Scientist: The target is a BLUF domain-containing protein from Acinetobacter, with this sequence: MLQLCYASERIESEQELLQDLSDILSVARKFNKAHQINGVLYYSHGKFFQCLEGEAEVVENLFQSICRDPRHHQVLRFQDATVERPHFSEWSMKYVHKHSEISSLFSRFGLGQFEPHALQQEQLSGFLELLYRLDENQANLASPQGYKQRGYIPYF

The starting design is a 64-residue minibinder: HETELERKIRLARRIIRLLIRLIQRSFRKSLREGGEEGARNFYADVRDITNLASDDIDDIFYGQ

Folding the sequences together gives this model.
């Protein structure tokens, strides 16, 4: 299956950020689940990074639609990878600012707190490994076993 | 003249009001989809929108 990564910049509009992200989330989660697409979309300070994992033709067609989306511009596609199975458990959207590990990694690269457009191809591999770990940690916290066994969800 | 704390509270309230509207929109969508799939999609939407709003609010109070 194809692993496609890209960076982009948000185009500000009259809509609030939460509205834009919620609108993206509402459409993308349904589409990606229906088409067996896993991955993650990260946002911080007007910048997006997304990794998509799925059937090559489906992911390519989706990327063409993403390039036409008026909510962002300056779409930079990284070199593709082929993976035998998805690294992300599902598709999700996340806000970067509370993941100090991400800003620390960018700082170790000599970059700002979140500058996905400036990643070199070698640095992308390290960034992806961090994202896989963050996804695995979140999936464990949200697991049905965790909630059922404790009997409560602390907050949503 | 608005204090820094008053500004932060005003911004957070605006985010909470938007969160409520987005949850309500997701609920209406789940009723149109119906069944177990509609309920699962509503749960996923609420989880994700709430996490985004929480991050937005945290940035207001503890951000740069």
């Amino acid at each position: 299956m194809l692993q496609l990564c890209y960076a982009s910049e948000r185009i500000e509009s009259e809509q609030e950020l939460l509205q834009d992200l919620s609108d993206i989330l509402s459409v993308a989660r349904k589409f990606n689940k229906a088409h067996q697409i896993n991955g993650v979309l990260y946002y911080s300070h007007g910048k997006f990074f997304q990794c998509l994992e799925g059937e090559a033709e489906v992911v390519e067609n989706l990327f063409q639609s993403i390039c036409r989306d008026p909510r962002h511009h300056q779409v930079l596609r990284f070199q593709d990878a082929t993976v035998e199975r998805p690294h992300f458990s599902e598709w999700s959207m996340k806000y970067v600012h509370k993941h100090s590990e991400i800003s620390s990694l960018f700082s170790r690269f000599g970059l700002g707190q979140f500058e996905p457009h400036a990643l070199q191809q070698e640095q992308l591999s390290g960034f992806l490994e961090l994202l896989y770990r963050l996804d695995e940690n979140q999936a464990n916290l949200a697991s049905p076993q965790g909630y059922k066994q404790r009997g409560y969800i602390p907050y949503f | 003249h608005e204090t820094e704390l008053e500004r932060k509270i005003r911004l957070a309230r605006r985010i909470i009001r938007l969160l409520i509207r987005l949850i309500q929109r997701s609920f209406r969508k789940s009723l149109r989809e119906g069944g177990e799939e509609g309920a699962r999609n509503f749960y996923a939407d609420v989880r994700d929108i709430t996490n985004l709003a929480s991050d937005d609010i945290d940035d207001i109070f503890y951000g740069q």

Where does it sit?

Colleague: Its two helices lie against a helical stretch of the target running from L17 to K33, with strand residue Y95 and loop residues E16, H97 and K98 nearby. All structures and binding changes here are computed, not measured.

Scientist: With the mutation A53->G, would the binder hold the target more firmly?

Colleague: No, less firmly, the prediction says. A53, in the binder's second helix, rests against target L18. The variant cannot be placed reliably, but glycine removes that methyl group and tends to loosen helices, and either could matter.

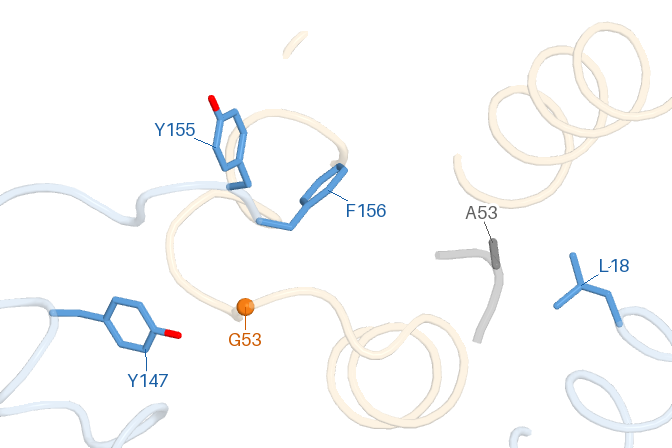
A53->G laid onto the earlier pose near target L18, with the old side chain gray, the new one orange and target residues blue. Here and below, any dashes link polar atoms that lie close in one sampled model; the text follows the consensus of the predictions, so the two can differ.

Scientist: Does D45->Q make it a weaker binder?

Colleague: Yes, it is predicted to be weaker. Binder D45, also in the second helix, forms a salt bridge with target R29. No dependable pose emerges for the variant, though neutral glutamine presumably gives up that attraction. The starting design remains our baseline.

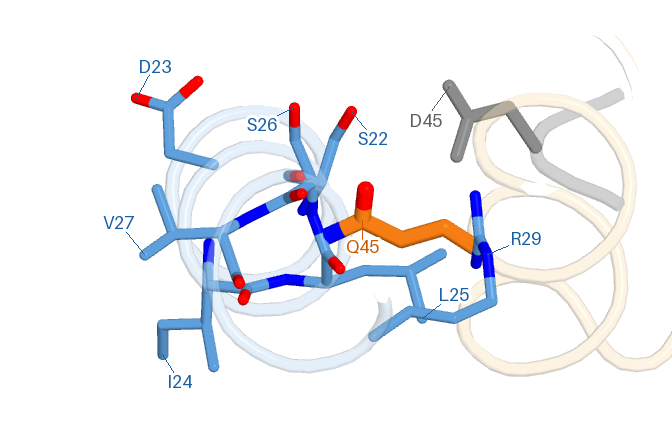
D45->Q laid onto the earlier pose, near target L25, S26 and R29.

Scientist: What's D56->I likely to do to binding?

Colleague: It is predicted to enhance it greatly. The second-helix aspartate only grazes target L17 and L18, whereas isoleucine nestles against both, and binder D59 gains contact with target Y95. Replacing a charge with hydrocarbon beside those leucines plausibly explains the gain. This variant becomes the baseline.

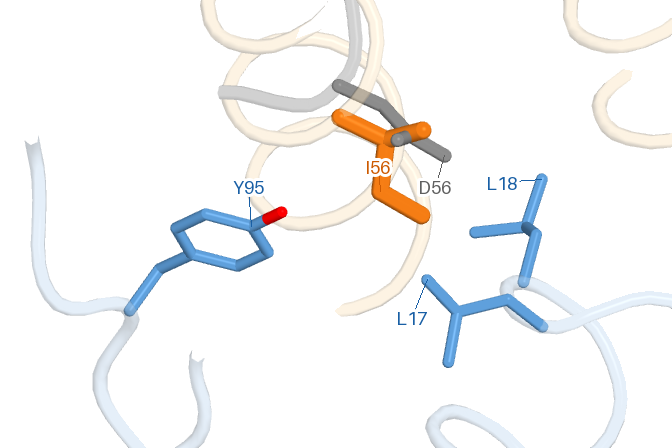
D56->I beside target L17, L18 and Y95.

Scientist: Should I56->Y be considered a gain-of-binding variant?

Colleague: No, it loses a great deal of predicted binding. Tyrosine keeps the contact with target L17 but gives up L18. Its large, flat ring probably fits these leucines less well, so I56 stays.

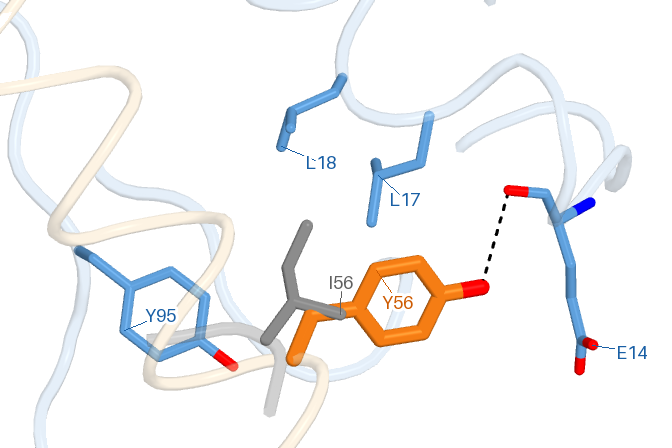
I56->Y with target E14, L17, L18 and Y95.

Scientist: Does L19->A strengthen the binder's hold?

Colleague: Yes, it strengthens modelled binding. This first-helix position only brushes target L18 with either side chain, and binder L52 loses contact with target M93, so the contacts don't explain the gain. A19 joins I56 in the baseline.

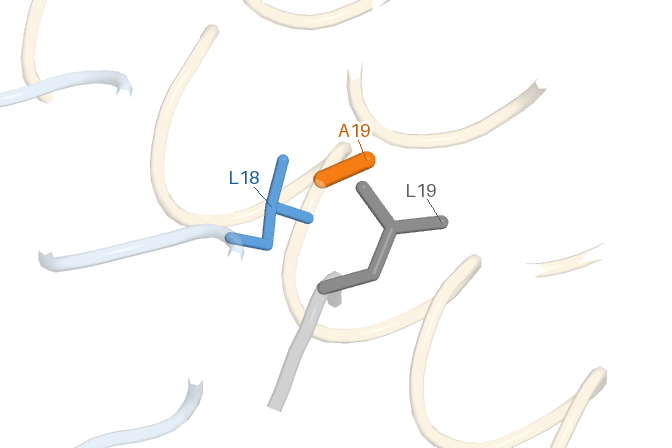
L19->A next to target L18.

Scientist: How does D48->K compare with the baseline?

Colleague: It is expected to underperform badly. From the second helix, binder D48 lies against target L25 and makes a salt bridge with R29. The variant has no trustworthy pose, but lysine would bring a positive charge toward that arginine, making repulsion a reasonable inference.

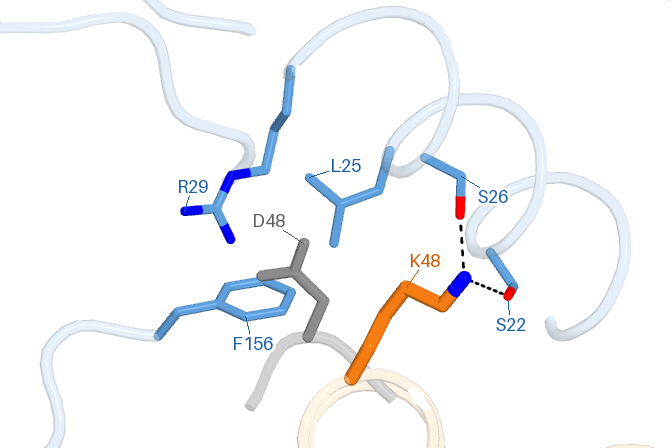
D48->K with target S22, L25, S26 and R29.

Scientist: Would I56->L give a firmer hold?

Colleague: No, a looser one is predicted. Leucine still meets target L17 and L18, but binder A53 loses its contact with target L18. Both side chains are hydrophobic and equal in size, which suggests that the position of the branch matters here.

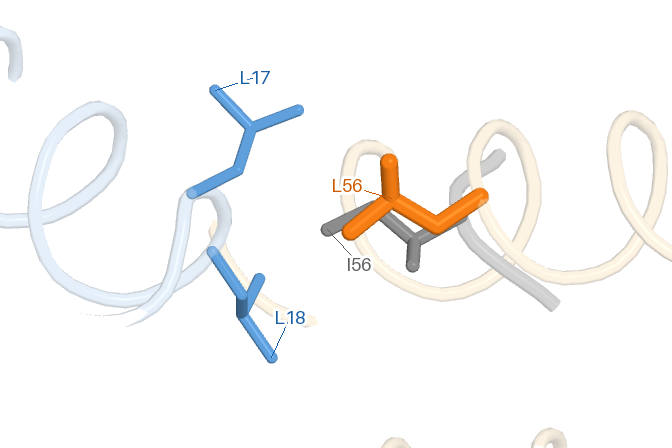
I56->L alongside target L17 and L18.

Scientist: Does L52->Y weaken the binder?

Colleague: Yes, computed binding is much weaker. Binder L52, in the second helix, sits among target L18, L21, S22 and Y95. Tyrosine trades S22 for M93, and binder D45 loses a hydrogen bond to target S26. The ring may be too bulky to fit without disturbing its neighbours.

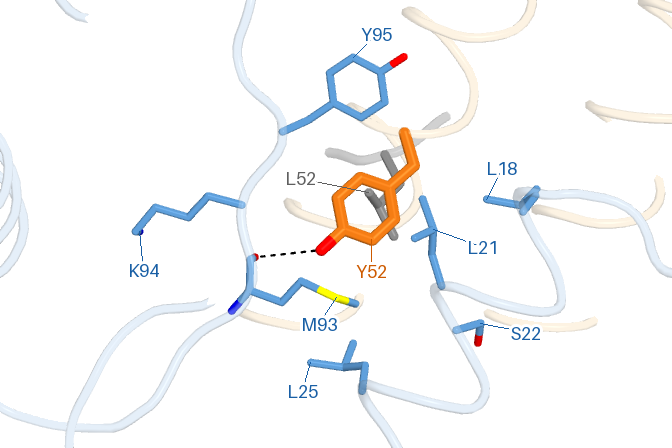
L52->Y among target L18, L21, S22, M93 and Y95.

Scientist: What's L52->F likely to do?

Colleague: Likely diminish binding, by the prediction. Phenylalanine keeps target L21 but exchanges L18, S22 and Y95 for L25, M93 and K94. Binder D45 again loses its hydrogen bond, and binder R47 approaches the similarly charged target R29, although binder R40 moves clear of target K33. Even without a hydroxyl, a ring seems to fit poorly.

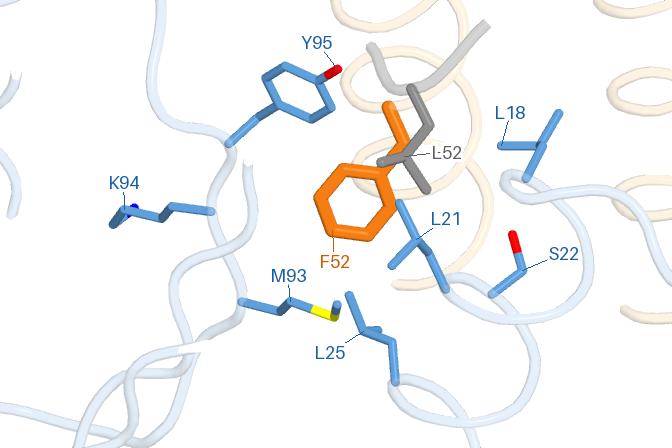
L52->F among target L21, L25, M93, K94 and Y95.

Scientist: Does D48->N count as a gain-of-binding variant?

Colleague: No, it is computed to lose binding. Asparagine preserves the contact with target L25 but not the salt bridge to R29. Binder N41 picks up a hydrogen bond to R29, while binder K29 loses one to target S26. Since asparagine closely resembles aspartate in shape, this points to the negative charge as what matters, consistent with the larger loss for lysine.

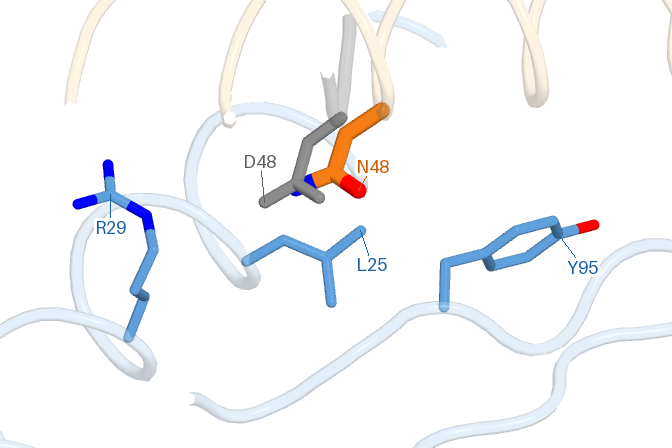
D48->N near target L25, R29 and Y95.

Scientist: Does D55->Y strengthen the hold on the target?

Colleague: No, predicted binding stays roughly where it was. The second-helix aspartate touches target H97 and hydrogen-bonds to it. Tyrosine drops that bond but spreads across target Y43, Y95 and H97, so the effects may cancel. The baseline keeps D55.

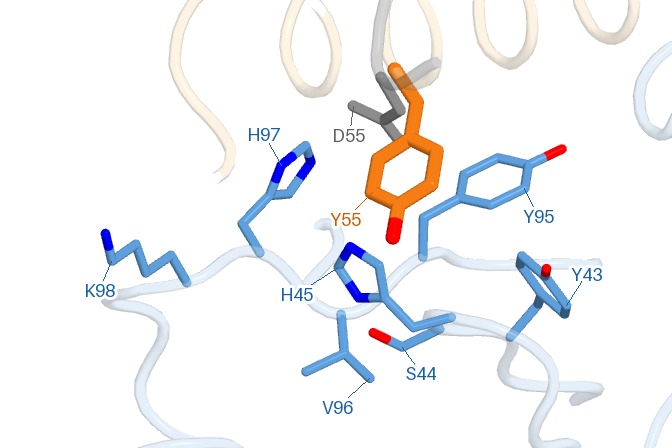
D55->Y with target Y43, Y95, H97 and K98.

Scientist: How does L22->S fare against the baseline?

Colleague: It falls far short in the prediction. Binder L22, in the first helix, presses against target L18 and Q19, while serine merely skims target S22. The pose shifts, and binder R14 and L18 both lose target E16, though binder E37 gains a salt bridge with target K33. The leucine probably anchors this helix in a way a small polar residue cannot.

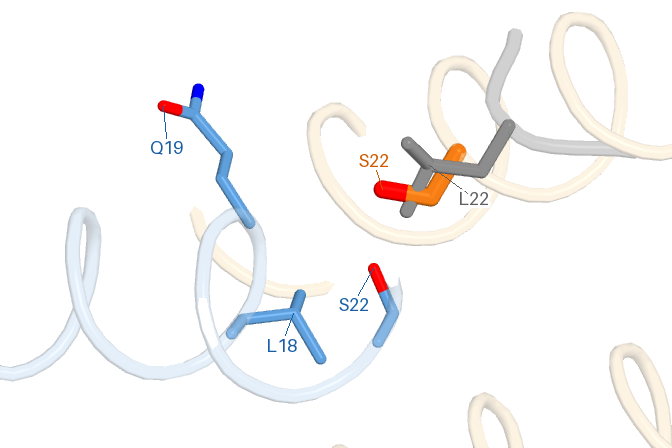
L22->S beside target L18, Q19 and S22.

Scientist: Would the binder hold on more firmly with I56->W?

Colleague: No, it is expected to hold far less firmly. Tryptophan still reaches target L17 and L18, but binder A53 loses target L18, and the salt bridge from binder R14 to target E16 disappears. As with tyrosine, a large ring appears poorly suited to this spot.

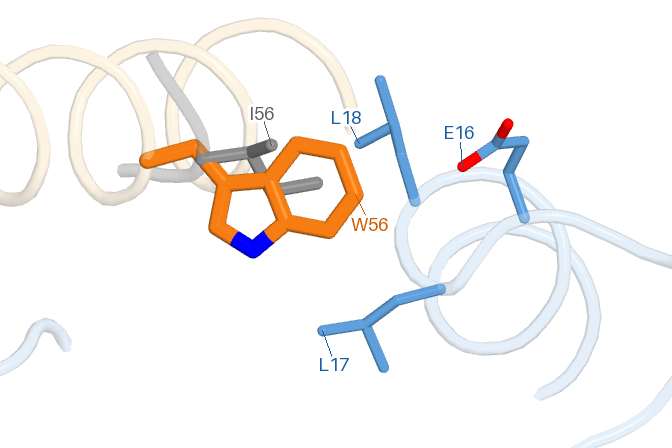
I56->W with target E16, L17 and L18.

Scientist: Does A19->G make for a weaker binder?

Colleague: No, modelled binding is essentially unchanged. Both residues make only glancing contact with target L18, and binder L52 loses touch with that leucine at no evident cost. The side chain at position 19 seems to offer the interface little. A19 stays.

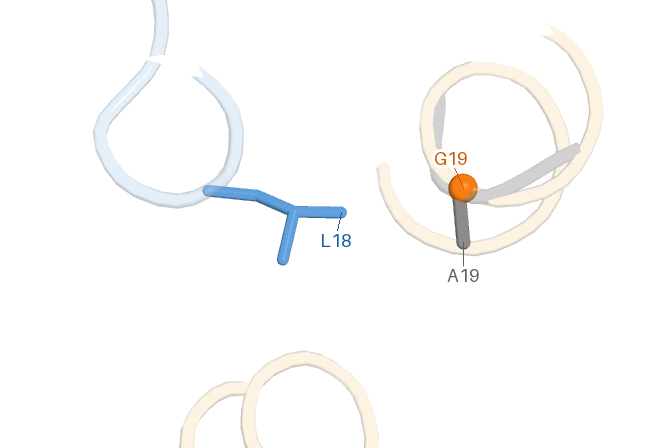
A19->G near target L18, with the old binder laid onto the new pose.

Scientist: What is the likely effect of L52->I?

Colleague: It is predicted to enhance binding. Isoleucine keeps target L18, L21 and Y95 and drops S22. The contacts alone don't explain the gain, but its branch near the backbone may fit this hydrophobic patch more neatly than leucine or either ring. I52 enters the baseline.

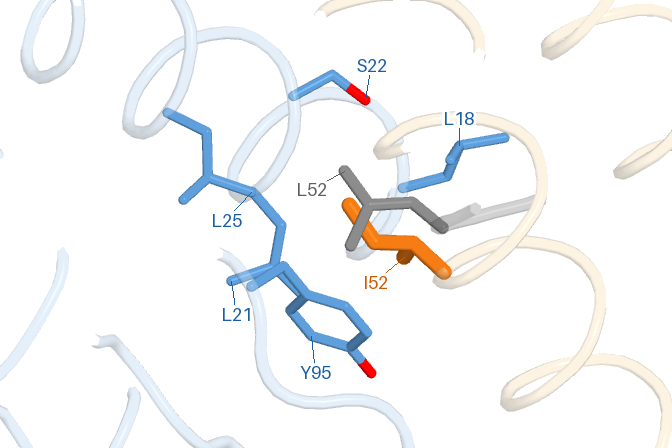
L52->I among target L18, L21, S22, L25 and Y95.

Scientist: Is R40->E a gain-of-binding variant?

Colleague: No, the computed effect is neutral. Binder R40, in the second helix, has no lasting contact with the target, and glutamate scarcely reaches target K33. The opposite charges probably meet too loosely to help, and the mutation is not kept.

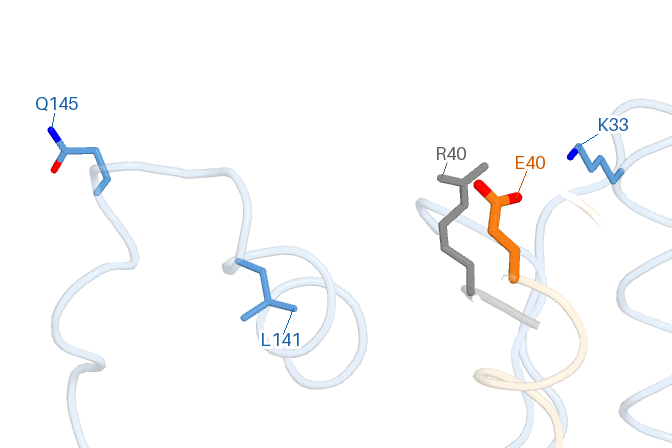
R40->E with target K33, L141 and Q145.

Scientist: Does K29->T tighten the binder's grip?

Colleague: No, predicted binding stays about level. This first-helix lysine lies near another positive charge, target K30. Threonine removes that pairing and hardly contacts K30, while binder N41 settles against it. Any repulsion is apparently mild, and the baseline keeps K29.

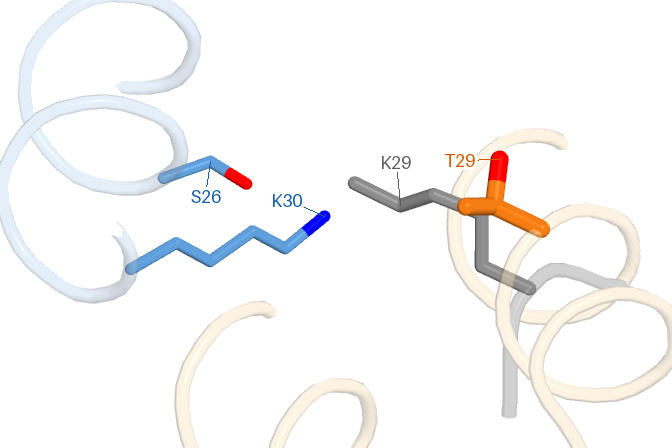
K29->T near target S26 and K30.

Scientist: How does A44->Y measure up to the baseline?

Colleague: It is predicted to match it. Both residues lean on target R29 from the second helix. With tyrosine, binder N41 gains contact with target K30, but binder D45 loses its salt bridge to R29 and binder N51 loses target Y95. The added bulk seems only to trade contacts, so A44 stays.

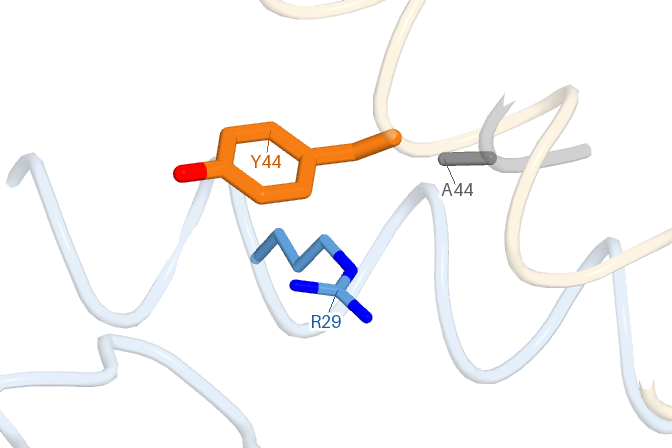
A44->Y beside target R29.

Scientist: Which design is best overall?

Colleague: The one carrying L19->A, L52->I and D56->I. Its interface is confidently modelled, and it is predicted to bind far better than the start. Its sequence is: HETELERKIRLARRIIRLAIRLIQRSFRKSLREGGEEGARNFYADVRDITNIASDIIDDIFYGQ

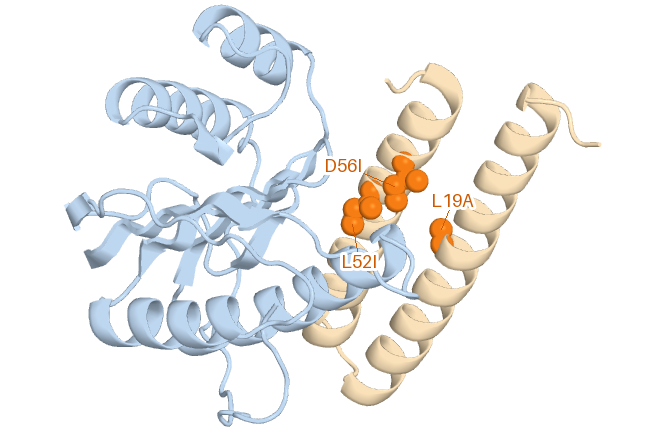
The final complex, with the target pale blue, the binder pale orange and side chains that differ from the start as orange spheres.

Scientist: So what does this target want from a binder?

Colleague: The predictions favor compact hydrophobic side chains against the patch formed by target L17, L18, L21 and Y95. On the binder, that means isoleucine at 52 and 56, leucine at 22 and alanine at 53. Shape counts, since leucine does less well than isoleucine at both 52 and 56. Beside that patch, they favor negative charge facing target R29, supplied by binder D45 and D48. A small residue suits binder position 19, while the substitutions tried at 29, 40, 44 and 55 make little difference.

On the binder, the predictions disfavor aromatic rings at 52 or 56, aspartate at 56, serine at 22 and glycine at 53. They also argue against neutralizing the acid at 45 or 48, and especially against reversing the charge at 48.